Reshaping a minibinder against an S100 protein

The starting design was an 81-residue helical minibinder that laid its second helix along a largely hydrophobic surface of a mammalian S100 protein, with its first and third helices touching the edges. All structures and binding outcomes described here were predicted by computer, not measured.

Target sequence: METPLEKALTTMVTTFHKYSGREGSKLTLSRKELKELIKEELHLGEMKENSIDHLMRSLDKNSDQEIDFKEYSVFLSTLCMAYNDFFLEDSK

Starting design: SKKKERMLKKLERAVDRLEEKFEKADKKGKLDATKVIIKLMALRLFTRKFAKADPKKAKKILKKIKKNYKKLDKYIEKHNQ

Predicted starting complex, target first:
């Protein structure tokens, strides 16, 4: 009875906890955990570590080197918006 | 094909140069770094999709890669001044 969209939302949440539970606080992602999440879950296996460092700095508003669930959710929403640009019809 | 492979390498190099451009512009502090990094991630994903797609799909994907590349390049250049 779970719809594909419901599964996608649940997957976003469980993915956060899969990686945030590895070290330190279970409520946040460390830089290492964010890097692992992006590499393993977003098929960016050759993404440069420097890009991950930039992303971490951009998302980490407290400058505590941790990404909470809100910041992670904003990241995913922005990624969805970028992916959507590739699905728009170009009828003209 | 060999033509597709040459195009793939050209795209990968172009995205790398765009990332370098971003890194320089980001030092000025006016960029939405999350937006740029995410759009670079999307470009790299769809470059791989181009490589694996059949010729008809690859042509459509390439058109969208070029469009999105151009938009992102303009955004970065605007904030590099």
């Amino acid at each position: 009875m779970e719809t594909p969209l419901e599964k996608a939302l649940t997957t976003m949440v469980t993915t956060f906890h899969k990686y945030s539970g590895r070290e330190g606080s279970k409520l946040t992602l460390s830089r290492k955990e964010l890097k692992e999440l992006i590499k393993e879950e977003l098929h960016l296996g050759e993404m440069k570590e420097n890009s991950i460092d930039h992303l971490m700095r951009s998302l980490d508003k407290n400058s505590d080197q941790e990404i909470d669930f809100k910041e992670y959710s904003v990241f995913l929403s922005t990624l969805c918006m970028a992916y959507n640009d590739f699905f728009l019809e170009d009828s003209k | 094909s060999k033509k597709k492979e040459r195009m793939l390498k050209k795209l990968e190099r172009a995205v790398d140069r765009l990332e370098e451009k971003f890194e320089k512009a980001d030092k000025k502090g006016k960029l939405d770094a999350t937006k740029v990094i995410i759009k670079l991630m999307a470009l790299r994903l769809f470059t791989r999709k181009f490589a694996k797609a059949d010729p008809k799909k690859a042509k459509k994907i390439l058109k969208k890669i070029k469009k999105n590349y151009k938009k992102l390049d303009k955004y970065i250049e605007k904030h590099n001044q």

On the binder's helix 2, I38, M41, A42, L45 and F46 rested against target residues including L44, F75, L79, Y83 and F86. Helix 1 reached the target's S51 and H54, while helix 3 met the stretch from F86 to D90. Each trial made replacements in the template, meaning the best design up to that point.

Trial 1 made A33Q/K71G, and predicted affinity was lower. A33 had only grazed the target's S58, whereas the glutamine hydrogen bonded to target H54, which lost its bond to binder D26. Position 71 had no lasting contact in either form, but glycine tends to destabilize helices and may have weakened helix 3.

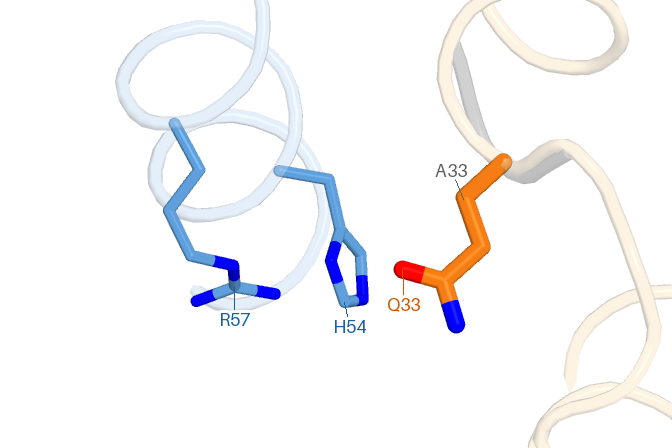
A33Q near target H54 and R57, with the old binder laid onto the new pose, the old side chain gray, the new one orange and target residues blue. Each close-up shows one of several predicted models, with close polar atoms joined by dashes; the text follows the consensus of the predictions, so the two can differ.

M41S/N68L, in trial 2, also lowered predicted affinity. M41 had nestled against the target's L44, M47 and F75. Serine kept only L44 of these, adding a hydrogen bond to target Y83, and the binder shifted. Leucine at 68 lay against target F86, as asparagine had. A small polar side chain probably left the hydrophobic space around position 41 underfilled.

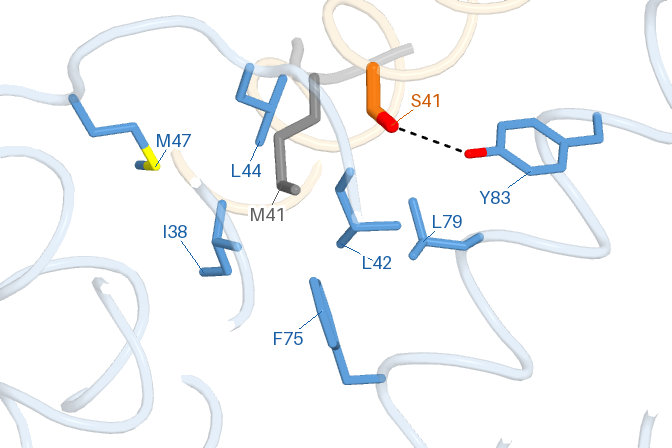
M41S among target residues including L44, M47, F75 and Y83.

With D16W/K67Y in trial 3, predicted affinity was about the same, so the template stayed. D16 and K67 had brushed the target's K48 and D90, respectively, and neither new aromatic ring found a steady partner. The binder moved, trading helix 1 contacts with target S51 and H54 for others, including binder A14 against target F86.

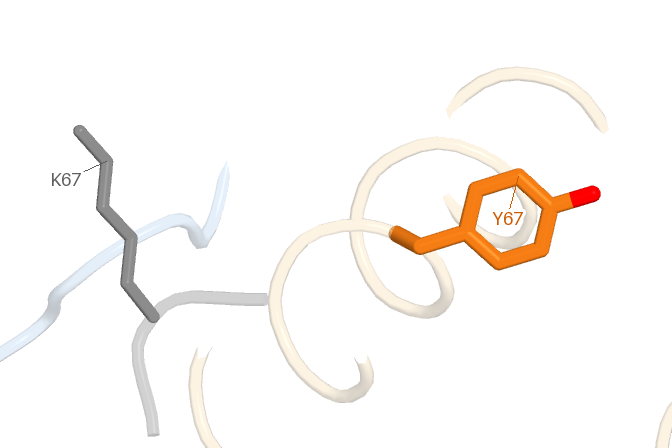
K67Y, with the old binder laid onto the new pose and no target residue close enough to draw.

Trial 4 introduced I37E/K64Y and gave lower predicted affinity. I37 had leaned on the target's H54 and L55. In a shifted pose, glutamate hydrogen bonded to H54 and lay against target M47 and S51. Tyrosine at 64 lost the lysine's bonds to the target backbone at F86 and L88. Either that loss or a charge in a partly hydrophobic site could have been responsible.

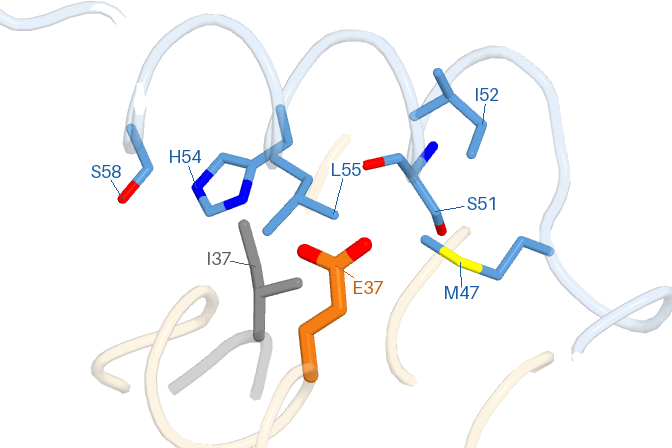
I37E beside target residues including M47, S51, H54 and L55.

After K39F/R48W in trial 5, predicted affinity was lower. Phenylalanine at 39 exchanged a salt bridge with target D85 for contact with target F86. Tryptophan at 48 still touched target H43 but lacked the arginine's hydrogen bond to its backbone. The aromatic surface apparently did not repay the polar interactions given up.

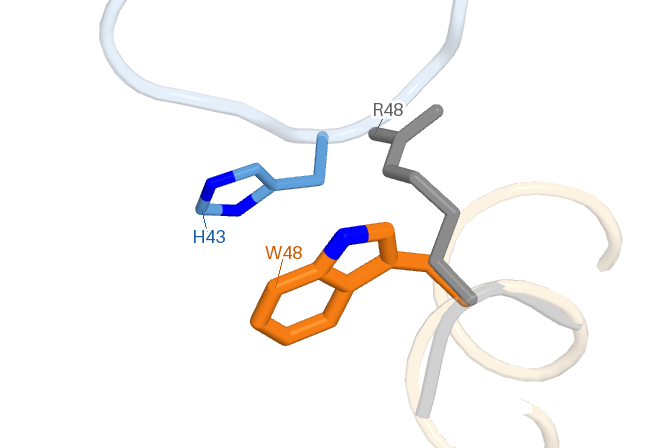
R48W beside target H43, with the old binder laid onto the new pose.

Trial 6 paired E23D/N68I, and predicted affinity fell. E23 had skimmed the target's N50 and H54, while the shorter aspartate formed a salt bridge with target K48. Isoleucine at 68 preserved the contact with target F86. These contacts do not explain the decline.

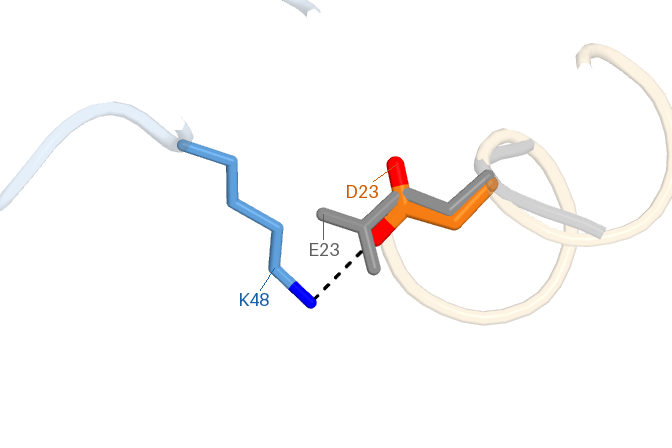
E23D beside target K48, with the old binder laid onto the new pose.

The replacements in trial 7, E23D/T34R, likewise left predicted affinity lower. This time the aspartate made no salt bridge. T34 had lightly touched the target's L55, S58 and L59. Arginine settled against S58 but brought its positive charge near target K61, and that repulsion may have outweighed the added packing.

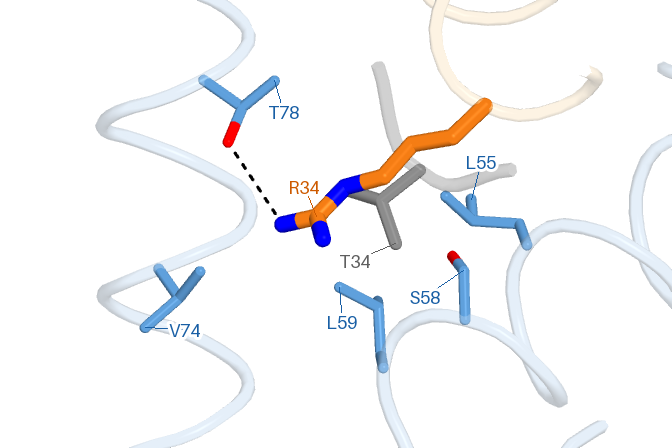
T34R with target L55, S58, L59, V74 and T78.

In trial 8, E5A/N68Q left predicted affinity essentially unchanged and was not kept. Position 5 had no steady partner before or after. Glutamine at 68 stayed against target F86 and also reached target D85, hydrogen bonding to its backbone. Any benefit may have been offset by binder E19 and F22 losing their contacts with target S51 and H54.

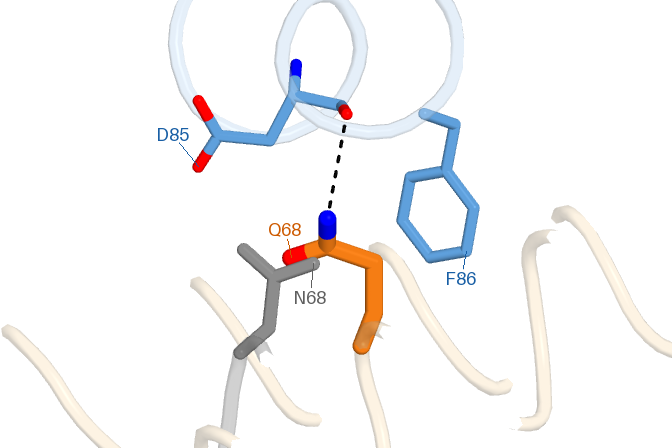
N68Q beside target D85 and F86.

Trial 9 tested M41F/R48W, for which predicted affinity was lower. Phenylalanine kept the methionine's partners and added the target's I38, L55 and L79. Tryptophan again gave up the backbone bond to target H43. Since R48W had also been part of an earlier decline, it may have masked an acceptable replacement at 41, although the rigid ring could itself have fitted poorly.

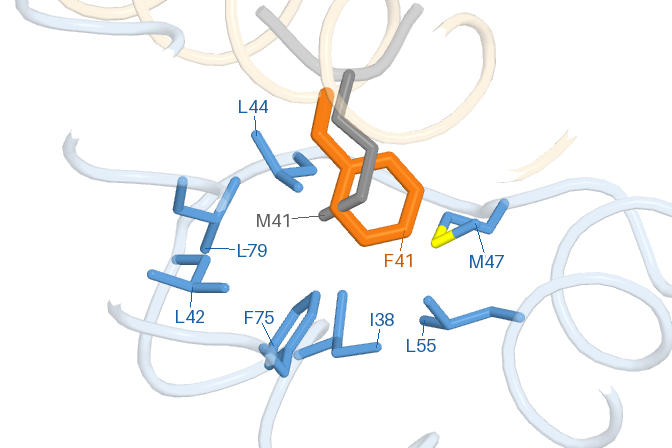
M41F among target residues including I38, L44, M47, L55, F75 and L79.

K64H/N68G, in trial 10, made little difference to predicted affinity, and the template was retained. Both positions let go of target F86, and the backbone bonds from 64 disappeared. The binder shifted so that its M7 and L11 covered F86 and its K10 met target D90. Helix 1 may thus have compensated for helix 3.

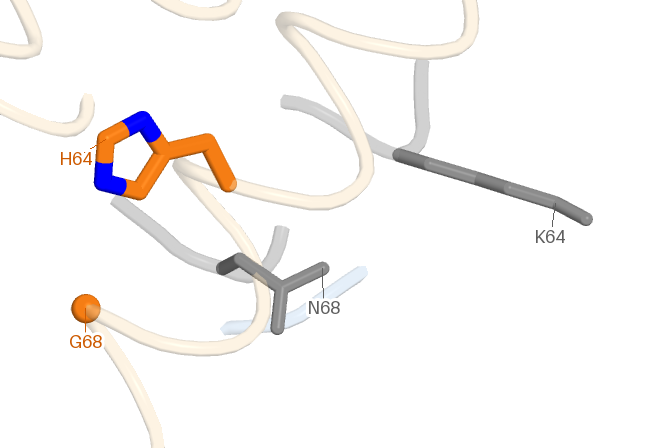
K64H/N68G, with the old binder laid onto the new pose and no target residue near enough to draw.

Trial 11 made R48H/N68I, and predicted affinity came out lower. The shorter histidine scarcely reached target H43 and made no backbone bond, while isoleucine at 68 had no lasting contact. Binder A42 also parted from target A82 and Y83. As with tryptophan, the result suggested that arginine's reach and hydrogen bonding were useful at 48.

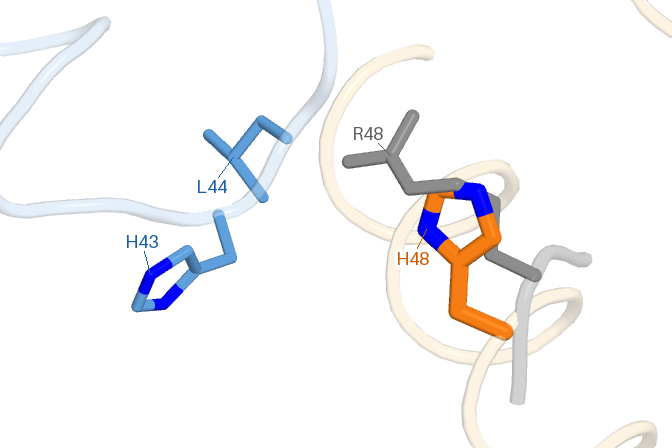
R48H beside target H43 and L44.

With D26A/L43F in trial 12, predicted affinity was higher, and this design became the template. Alanine dropped the hydrogen bond from 26 to target H54, while phenylalanine took over the leucine's contact with target F86. Elsewhere, binder I38 gained target L55 and binder L45 gained target L79, although E19 and F22 on helix 1 lost contacts. Better packing against F86 or alanine's preference for helices could have helped, but the trial did not separate them.

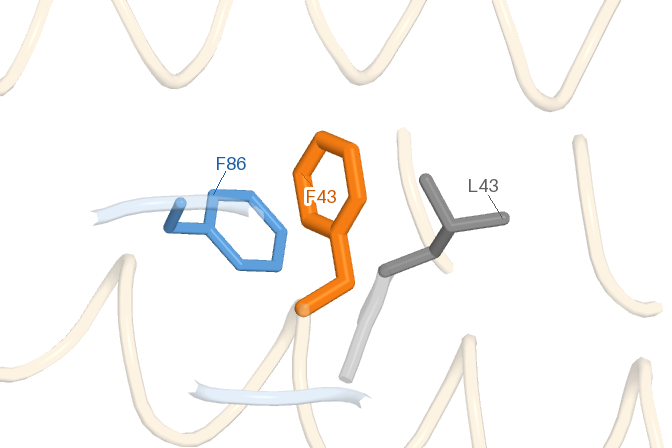
L43F beside target F86.

Trial 13 applied E23L/I37T to the new template, and predicted affinity was far lower. E23 had been in slight contact with target K48, and I37 had rested on target S51 and H54. The variant could not be placed reliably, so its contacts were unknown. Threonine is smaller and more polar than isoleucine and may have weakened that edge of the hydrophobic face.

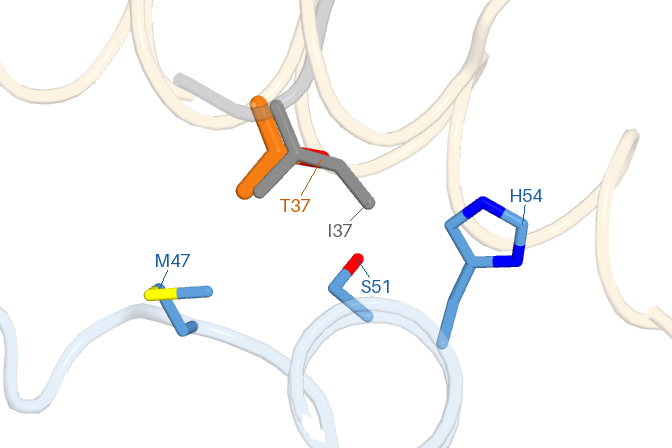
I37T with target M47, S51 and H54.

F43M/D54S raised predicted affinity in trial 14, and both replacements were carried forward. Methionine lay against target F86, as phenylalanine had, so this contact did not require an aromatic ring. Binder position 54, in a loop, had no steady target contact in either form. The contacts leave the gain unexplained, though a more adaptable side chain at 43 or a more favorable loop could have contributed.

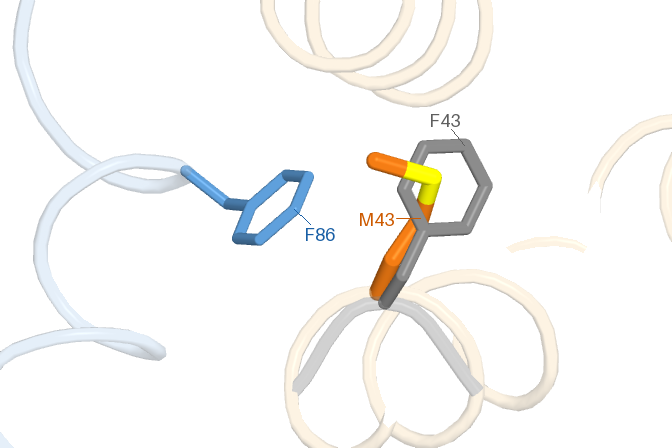
F43M beside target F86.

In trial 15, K64I/N68L sent predicted affinity far lower. Both original residues had touched target F86, and K64 had hydrogen bonded to the backbone of target L88. No trustworthy pose emerged for the variant. Purely hydrocarbon side chains cannot form such bonds and may be poorly suited to the backbone groups and acidic residues near the end of the target chain.

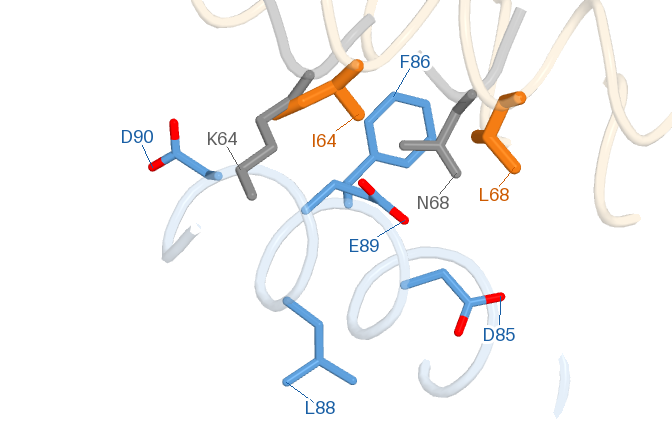
K64I/N68L with target D85, F86, L88, E89 and D90.

Trial 16 combined A42V/M43L, and predicted affinity was again much lower. Valine kept the alanine's contacts with target A82 and Y83 and added F86, which leucine at 43 now hardly reached. The salt bridge between binder K39 and target D85 was lost. Leucine had packed against F86 in the starting design, so crowding by the branched valine is a plausible cause, though removing methionine may also have cost something.

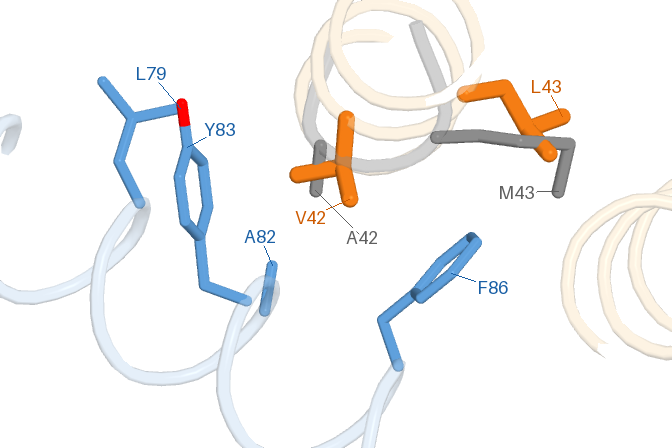
A42V/M43L with target L79, A82, Y83 and F86.

For E12R/K49R, in trial 17, predicted affinity was higher, and the pair entered the template. K49 had lain against target F87, and arginine reached both F87 and Y83, perhaps because its flat, charged end suits aromatic rings. Position 12 went from no steady contact to a glancing one with target E46, where a positive charge could also help. Binder E19 meanwhile gained hydrogen bonds to target S51 and the backbone of target K48.

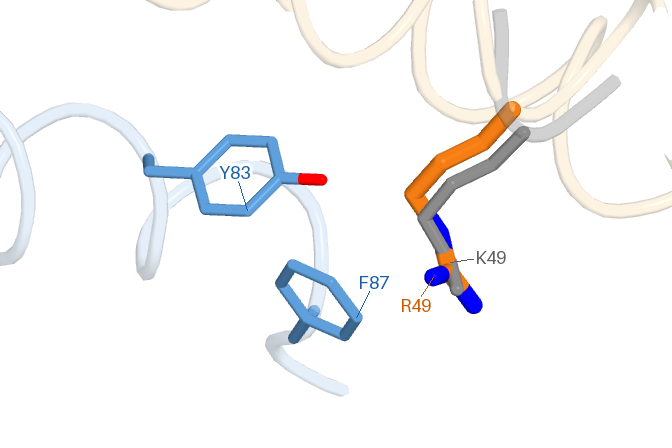
K49R beside target Y83 and F87.

Trial 18 brought I37V/K64R, with predicted affinity about level, and the template stood. Valine held on to target S51 but lost H54, which binder F22 picked up. Arginine at 64 exchanged the backbone bond to target L88 for a salt bridge with target E89. Both replacements preserved the side chain's character, and the gains and losses seemed to balance.

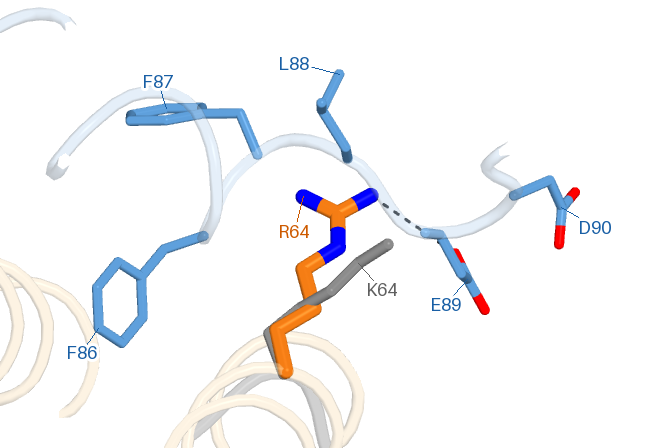
K64R with target F86, F87, L88, E89 and D90.

The best design overall came from trial 17. It carried E12R/D26A/L43M/K49R/D54S relative to the start, with far higher predicted affinity and a confidently modelled interface.

Final design: SKKKERMLKKLRRAVDRLEEKFEKAAKKGKLDATKVIIKLMAMRLFTRRFAKASPKKAKKILKKIKKNYKKLDKYIEKHNQ

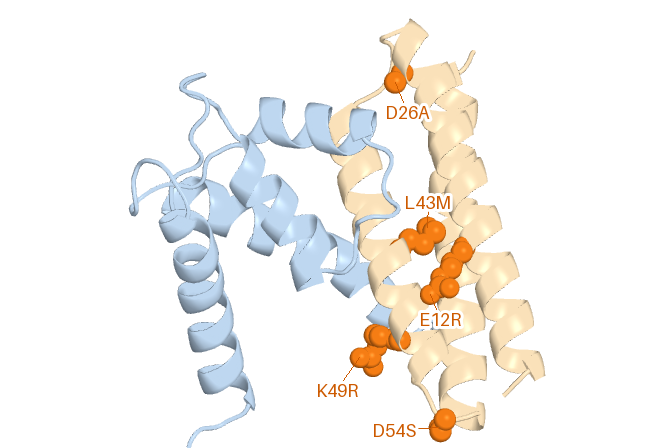
The whole final complex, with the target pale blue, the binder pale orange and side chains that differ from the start as orange spheres.

For this target, the predictions favored a hydrophobic face on helix 2 bordered by long polar side chains, although paired replacements make each positional lesson an inference. Binder I38, M41, L45 and F46 carried the core, covering target L44, F75, L79, Y83 and F86. The preferred binder had a small alanine at 42, isoleucine or valine at 37, and methionine at 43 against target F86. Around that core, it used K39 to pair with target D85, R44 to pair with target E46, R48 to hydrogen bond to target H43, and R49 to cover target Y83 and F87. On the flanks, it kept E19 and E23 near target K48, lysine or arginine at 64, and asparagine or glutamine at 68.

The predictions disfavored designs with polar residues at binder positions 37 or 41, valine at 42, arginine at 34, tryptophan or histidine at 48, or leucine or isoleucine at 68. They generally preferred keeping the polar border to trading it for more hydrophobic surface.